Mutating an antibody Fv against a Pseudomonas DUF2158 domain-containing protein

The target, a DUF2158 domain-containing protein from Pseudomonas, possibly one domain of it: MRNILKGDVVRLKSGGPLMTVGNLKEQRAILGFAASTFVLCQWFENEHIMEKWFDAAVLQPAGRDAKEKIRL

The starting Fv, with heavy (HC) and light (LC) chains: VH: EVQLQQSGAELVKPGASVKLSCTASGFTFSLKYYHWVKQRPEKGLEWIGRIEPKNGDTKYDPKFQDKATITADTSSNTAYLQLSSLTSEDTAVYYCAGTGSSYKMYWGQGTTLTVSS VL: DIQMTQSPASLSASVGETVTITCRASGNIGDYVAWYQQKQGKSPQLLVYNTFIEGDGVPSRFSGSGSGTQYSLKINSLQPEDFGSYYCQHTYDDPLTFGGGTKLEIK

A model of the two together, with the target as the first chain:
Amino acid sequence: MRNILKGDVVRLKSGGPLMTVGNLKEQRAILGFAASTFVLCQWFENEHIMEKWFDAAVLQPAGRDAKEKIRL
Amino acid sequence: EVQLQQSGAELVKPGASVKLSCTASGFTFSLKYYHWVKQRPEKGLEWIGRIEPKNGDTKYDPKFQDKATITADTSSNTAYLQLSSLTSEDTAVYYCAGTGSSYKMYWGQGTTLTVSS
Amino acid sequence: DIQMTQSPASLSASVGETVTITCRASGNIGDYVAWYQQKQGKSPQLLVYNTFIEGDGVPSRFSGSGSGTQYSLKINSLQPEDFGSYYCQHTYDDPLTFGGGTKLEIK
């Protein structure tokens, strides 16, 4: 997922809440774990901010502006 | 069931050598790395080194460079740790750990080595 | 070679409390830090890798944080099964050295 950027709206490919991308981190392979892009996702549960790192591969764009960021 | 099975406890005399084994079973894939870890109660965990079985590439902590030799046999899915010129400082539990393409790490049960005169 | 200085060496806390264990690296390690739990008489188990990423099957009450040379493992709402020893390890470059460990006792 090369076009995920800070501020994008995403969700898990399996569904779930809409989440805002707060940060990204590229990770090289280490200890036999594959190289990957990790995405810090933020959302609310009952007025509390939640944060979690996800592998970019399990995320999809979600929101009406997802395609428009490519054009910019 | 997926597991790393280590060889049994060893009681050896100073000056001898020993070869410990770590066999992967129940996997549908080969592990990419095997790591060896030493644990003495007063020192905690110490990383000895690692091997990539596919190509035999090894890395060691310099403290173990002249003590330890790590090898692997891909046909038997087994990694080995050979320790030479044993002294009382080598008395410890030795763990193997393996990693593959997932973000799961597998640990053996540990092998107790006792070096006693 | 990079040294990991882990603190505290021991810690007592009650079930339900939140605790934090820290590691300081002797040089920059690019957020390549792993955390392990070892229960008495058992093998170590991976909790966190790359500073922030929980290992497979790890309860969400475990979280890692940090940057530069300072890194932490936080355990929210301690459970009886959380007692044991905890180790940090840098995974930046060989040798992949461990911290000295923290023994967590639940009261």

The site combines a target loop (R28 and I30 to A34) with strand residues K25 to Q27, S36, F38 and K52 to D55. Binder residues carry HC or LC, unlabelled residues are the target's, and numbering runs sequentially along each chain. All structures and outcomes here come from computational prediction, not measurement. Each variant is built on the current lead, initially the starting Fv, which has no reliably modelled binding position.

The first variant pairs HC G100I in CDR-H3 with LC T91I in CDR-L3; neither original residue has assignable contacts. Predicted affinity stays near baseline, and neither mutation is kept. LC I91 rests against I30 and L31, while HC I100 grazes G32 and F33. These greasy contacts apparently add little.

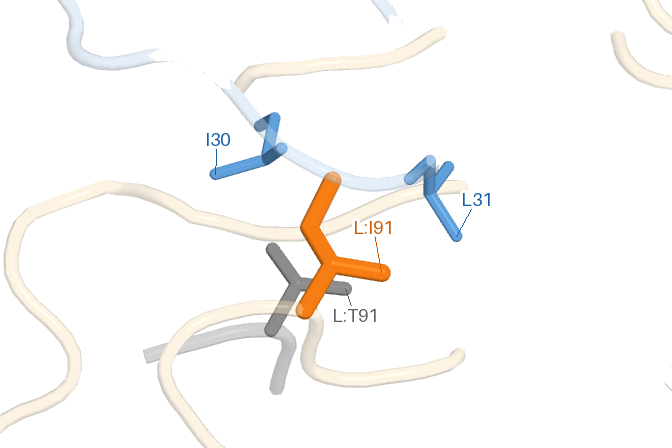
LC T91I beside target I30 and L31, with the old side chain gray, the new one orange and target residues blue. Throughout, dashed lines are the polar contacts of just the one model drawn; some don't hold up in repeat predictions, and the text doesn't count them.

Again from the unplaced start come HC K32F in CDR-H1 and HC S102R and Y103P in CDR-H3. The prediction places this variant level with the current lead, which stands. HC R102 and P103 only brush F33, and HC F32 finds no lasting partner, probably too little contact to matter.

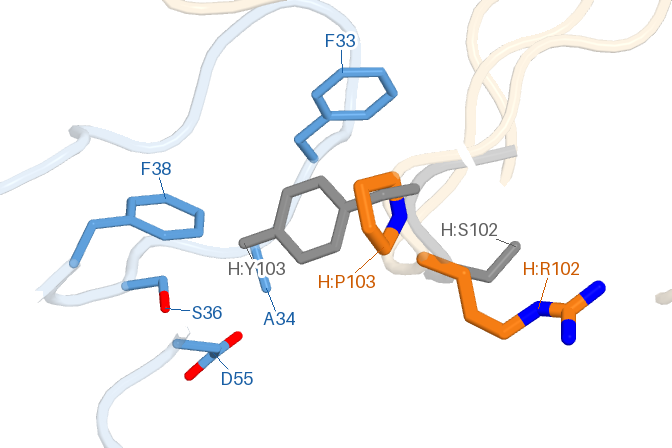
HC Y103P and S102R with target F33, A34, S36, F38 and D55.

Next, HC Y103N joins LC I53M in CDR-L2, still with no earlier contacts to compare. The variant is a stronger predicted binder and becomes the current lead. HC N103 lies against F33 and hydrogen-bonds to the A34 backbone, while LC M53 nestles against F38, W53 and F54. Flexible methionine plausibly suits that aromatic patch, though either mutation could drive the gain.

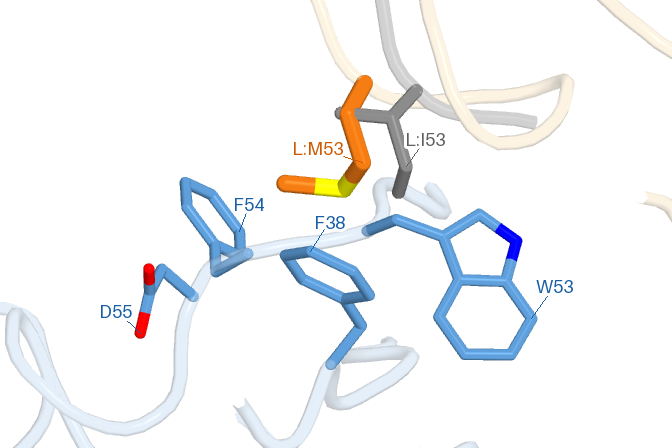
LC I53M with target F38, W53, F54 and D55.

HC S101W replaces a CDR-H3 serine that skims G32 and A34, and LC E54W removes a CDR-L2 salt bridge to K52. Modelled binding falls sharply, so both are dropped. The Fv no longer docks convincingly. Lost charge pairing, crowding at the target loop, or both could be responsible.

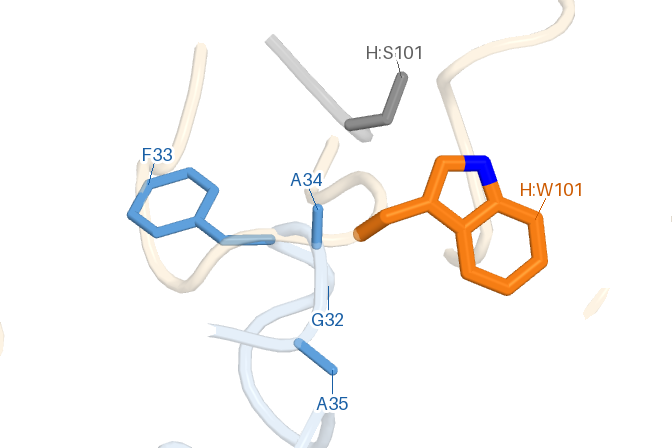
HC S101W, overlaid on the earlier design's pose, with target G32, F33, A34 and A35.

HC N103L alters the asparagine touching F33 and A34, and LC N50L a CDR-L2 asparagine lying against Q27 and F38. The computed result is a loss in affinity, and the current lead stays. No dependable binding position emerges. Leucine cannot make HC N103's side-chain hydrogen bond, a possible cause, but the two mutations are not separated.

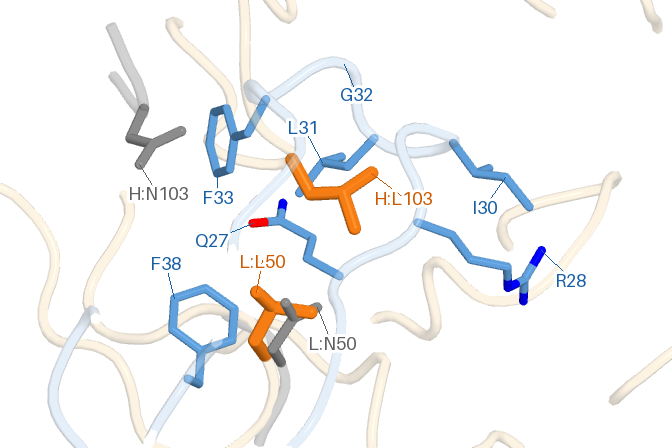
HC N103L and LC N50L, overlaid on the earlier design's pose, with target Q27, R28, I30 to F33, and F38.

The next variant combines HC Y33W, LC G30D and LC N50H. HC Y33 in CDR-H1 contacts L31 and G32, LC G30 in CDR-L1 grazes K25, and LC N50 meets Q27 and F38. The predicted call is enhanced binding, and all three carry forward. HC W33 extends to I30, LC H50 adds a hydrogen bond to Q27, and LC D30 has no stable partner. HC H35 also gains contact with L31, and LC F52 with K25 and F38. Broader coverage probably helps, but no single mutation can be credited.

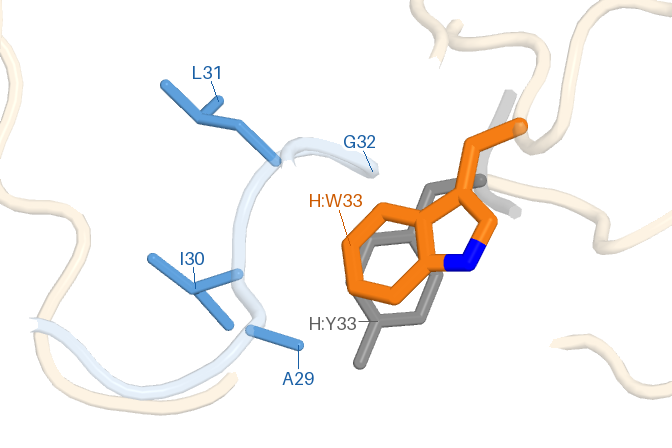
HC Y33W with target A29, I30, L31 and G32.

HC K32F now replaces a lysine resting on G32, while LC Y49S shrinks a framework tyrosine lying against F33 and F38. Together they lower predicted affinity and are discarded. Neither new residue holds on to the target. LC L96 gains contact with L31, but HC H35 loses it and HC W33 leaves I30. Removing a ring from two target phenylalanines is a plausible cost, though HC K32F may contribute.

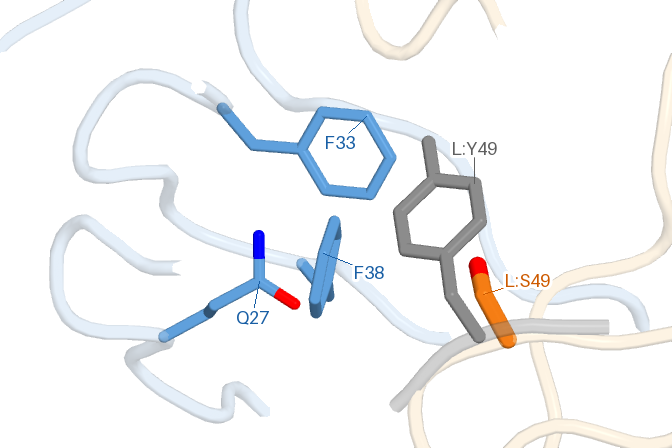
LC Y49S with target Q27, F33 and F38.

LC H50I, alone, replaces the histidine that hydrogen-bonds to Q27 and touches F38. Modelling ranks it alongside the current lead, so histidine stays. Isoleucine fits against K25, Q27 and F38, and the LC D30 backbone bonds to K25. These contacts may offset the lost hydrogen bond; the position evidently need not be polar.

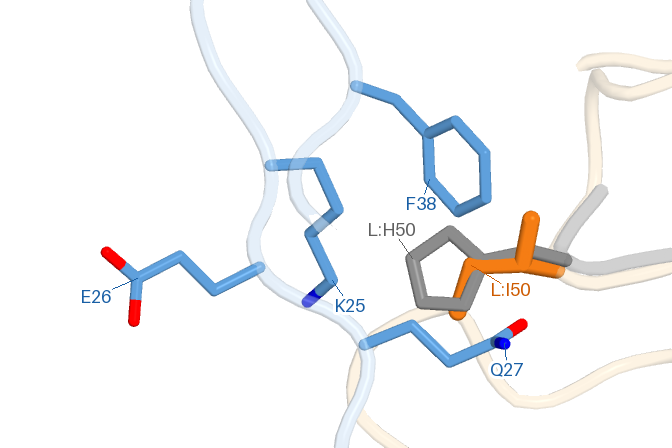
LC H50I with target K25, E26, Q27 and F38.

LC D31Q neutralizes a CDR-L1 aspartate that forms a salt bridge with K25. This variant is expected to bind more strongly and becomes the current lead. Glutamine lies against K25, which gains hydrogen bonds from LC H50 and the LC D30 backbone. Giving up one salt bridge seems to let the lysine settle among several partners.

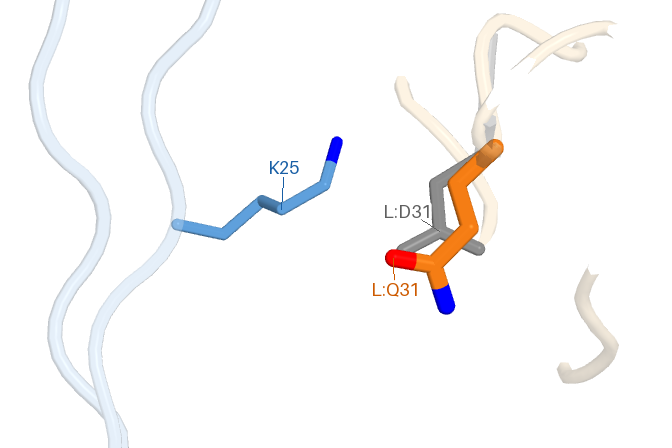
LC D31Q with target K25.

LC Y32F removes the hydroxyl from a CDR-L1 tyrosine that contacts Q27, R28 and I30 and hydrogen-bonds to the R28 backbone. Predicted binding is greatly reduced, and tyrosine stays. The model can no longer place the Fv reliably. Since only the hydroxyl differs, its hydrogen bond is probably an anchor.

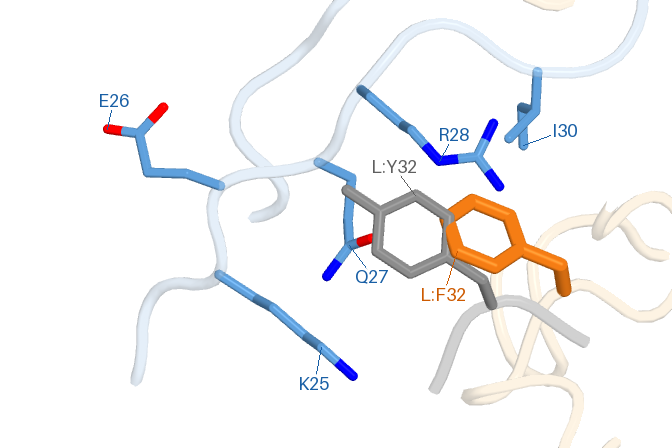
LC Y32F with target K25, E26, Q27, R28 and I30.

HC T99D changes a CDR-H3 threonine that bonds to the L31 backbone and presses against L31, G32 and F33. The model indicates a large loss in affinity, and the mutation is rejected. Of those contacts, aspartate keeps only G32. At K25, a hydrogen bond from LC Q31 replaces the one from the LC D30 backbone. A carboxylate is likely costly to bury against this nonpolar loop.

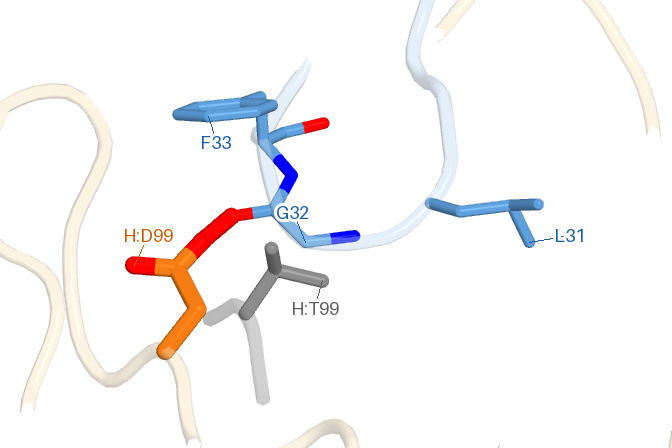
HC T99D with target L31, G32 and F33.

LC D30G removes an aspartate that by now holds K25 through both a salt bridge and its backbone, and LC L96W enlarges a CDR-L3 leucine just reaching L31. The prediction is much weaker binding, so neither is kept. LC W96 contacts L31, but HC H35 loses its packing there. LC G30 and H50 let go of K25, and LC Q31 trades packing for a hydrogen bond. Both a loosened lysine and crowding around L31 could contribute.

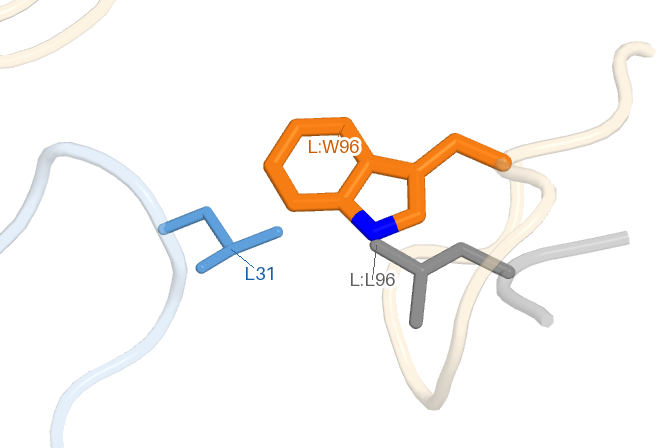
LC L96W with target L31.

LC D30V changes the same K25 partner, alongside LC Y92F in CDR-L3, where the binder backbone hydrogen-bonds to R28. Predicted affinity drops far below baseline, and the current lead stands. No credible docked arrangement remains. Phenylalanine could in principle keep a backbone bond, so suspicion falls on the lost aspartate, although neither mutation is isolated.

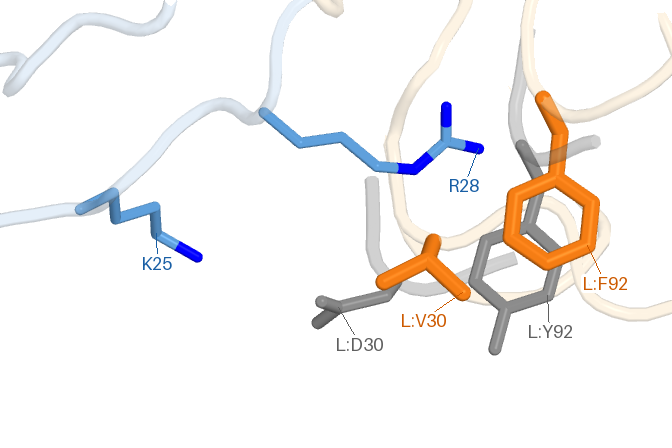
LC Y92F and D30V with target K25 and R28.

HC S102H in CDR-H3 and LC D94E in CDR-L3 change residues with no persistent target contact. The prediction puts this variant above the current lead, and both carry forward. Neither new side chain engages the target, but HC N103 gains a hydrogen bond to Q27. The effect may be indirect, through loop shape; their own contacts do not explain it.

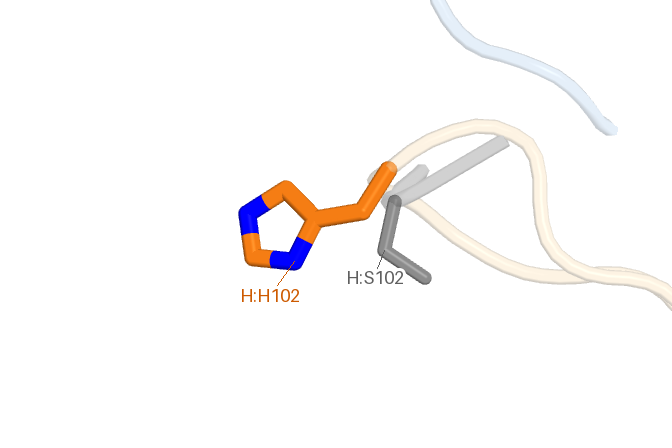
HC S102H, with no target residue close enough to be drawn.

HC G100D, LC Y92F and LC L96R come together. The glycine skims G32 and F33, the tyrosine's backbone bonds to R28, and the leucine rests on L31. This is a far weaker predicted binder and is set aside. The Fv shifts: LC R96 bonds to the L31 backbone, HC H35 loses L31, and HC W33 loses I30. HC D100 has no stable contact, and LC F92 merely brushes R28, I30 and L31. New charges near the hydrophobic loop may disturb the fit.

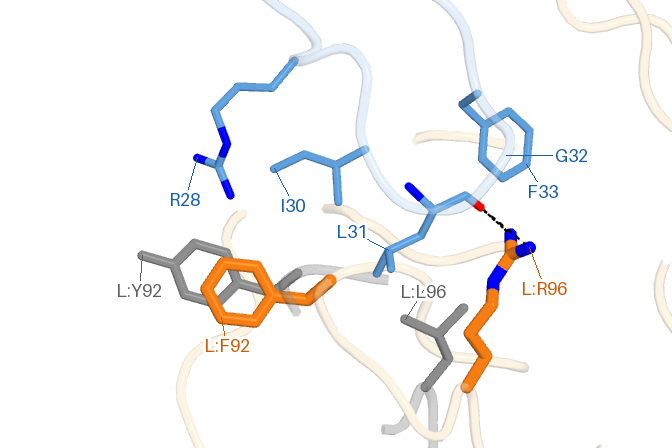
LC L96R and Y92F with target R28 and I30 to F33.

LC T91R lengthens a threonine that contacts L31. Modelled binding is essentially unchanged, so threonine stays. Arginine also rests on L31, presumably through its hydrocarbon stem, while HC W33 loses I30, HC H35 its L31 hydrogen bond and HC T99 its G32 contact. The contacts do not explain why these losses cost so little.

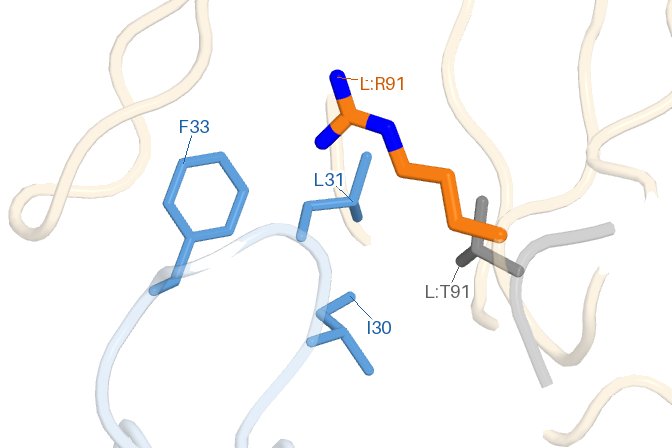
LC T91R with target I30, L31 and F33.

The best design carries HC Y33W, S102H and Y103N with LC G30D, D31Q, N50H, I53M and D94E. It is predicted to bind far better than the start, with a confidently modelled interface.

Its sequence: VH: EVQLQQSGAELVKPGASVKLSCTASGFTFSLKWYHWVKQRPEKGLEWIGRIEPKNGDTKYDPKFQDKATITADTSSNTAYLQLSSLTSEDTAVYYCAGTGSHNKMYWGQGTTLTVSS VL: DIQMTQSPASLSASVGETVTITCRASGNIDQYVAWYQQKQGKSPQLLVYHTFMEGDGVPSRFSGSGSGTQYSLKINSLQPEDFGSYYCQHTYDEPLTFGGGTKLEIK

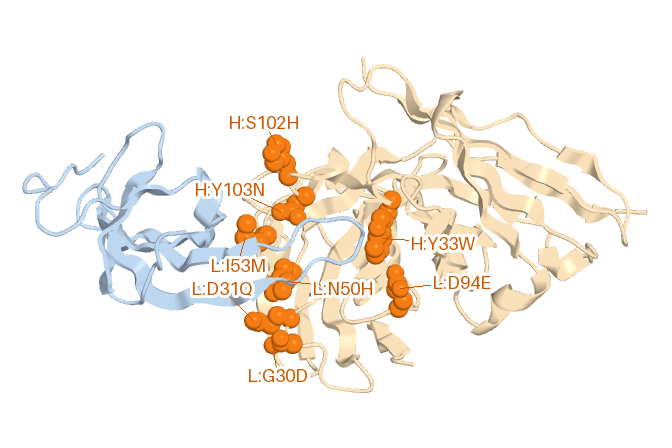
The final complex, target pale blue and binder pale orange, with side chains that differ from the start as orange spheres.

The predictions favor enclosing the target's I30 to F33 loop with HC W33, H35, T99 and M105 and LC L96, while hydrogen-bonding to its backbone. The clearest requirements, each tested alone, are the tyrosine hydroxyl at LC 32, reaching R28, and threonine rather than aspartate at HC 99, beside L31.

On the strands, they favor an acid at LC 30 and neutral glutamine at LC 31 around K25, asparagine at HC 103 near Q27 and F33, and an acid at LC 54 facing K52. Aromatic LC Y49 and F52 and flexible LC M53 cover the target's F33, F38, W53 and F54. Apart from LC 31, these preferences rest on contacts and combined mutations. LC 50 accepts histidine or isoleucine, and LC 91 tolerates varied side chains.

The predictions argue against removing the backbone-binding hydroxyls or placing an acid at HC 99. More tentatively, they disfavor stripping the acids at LC 30 and 54, shrinking LC Y49, or adding bulk or charge at LC 96.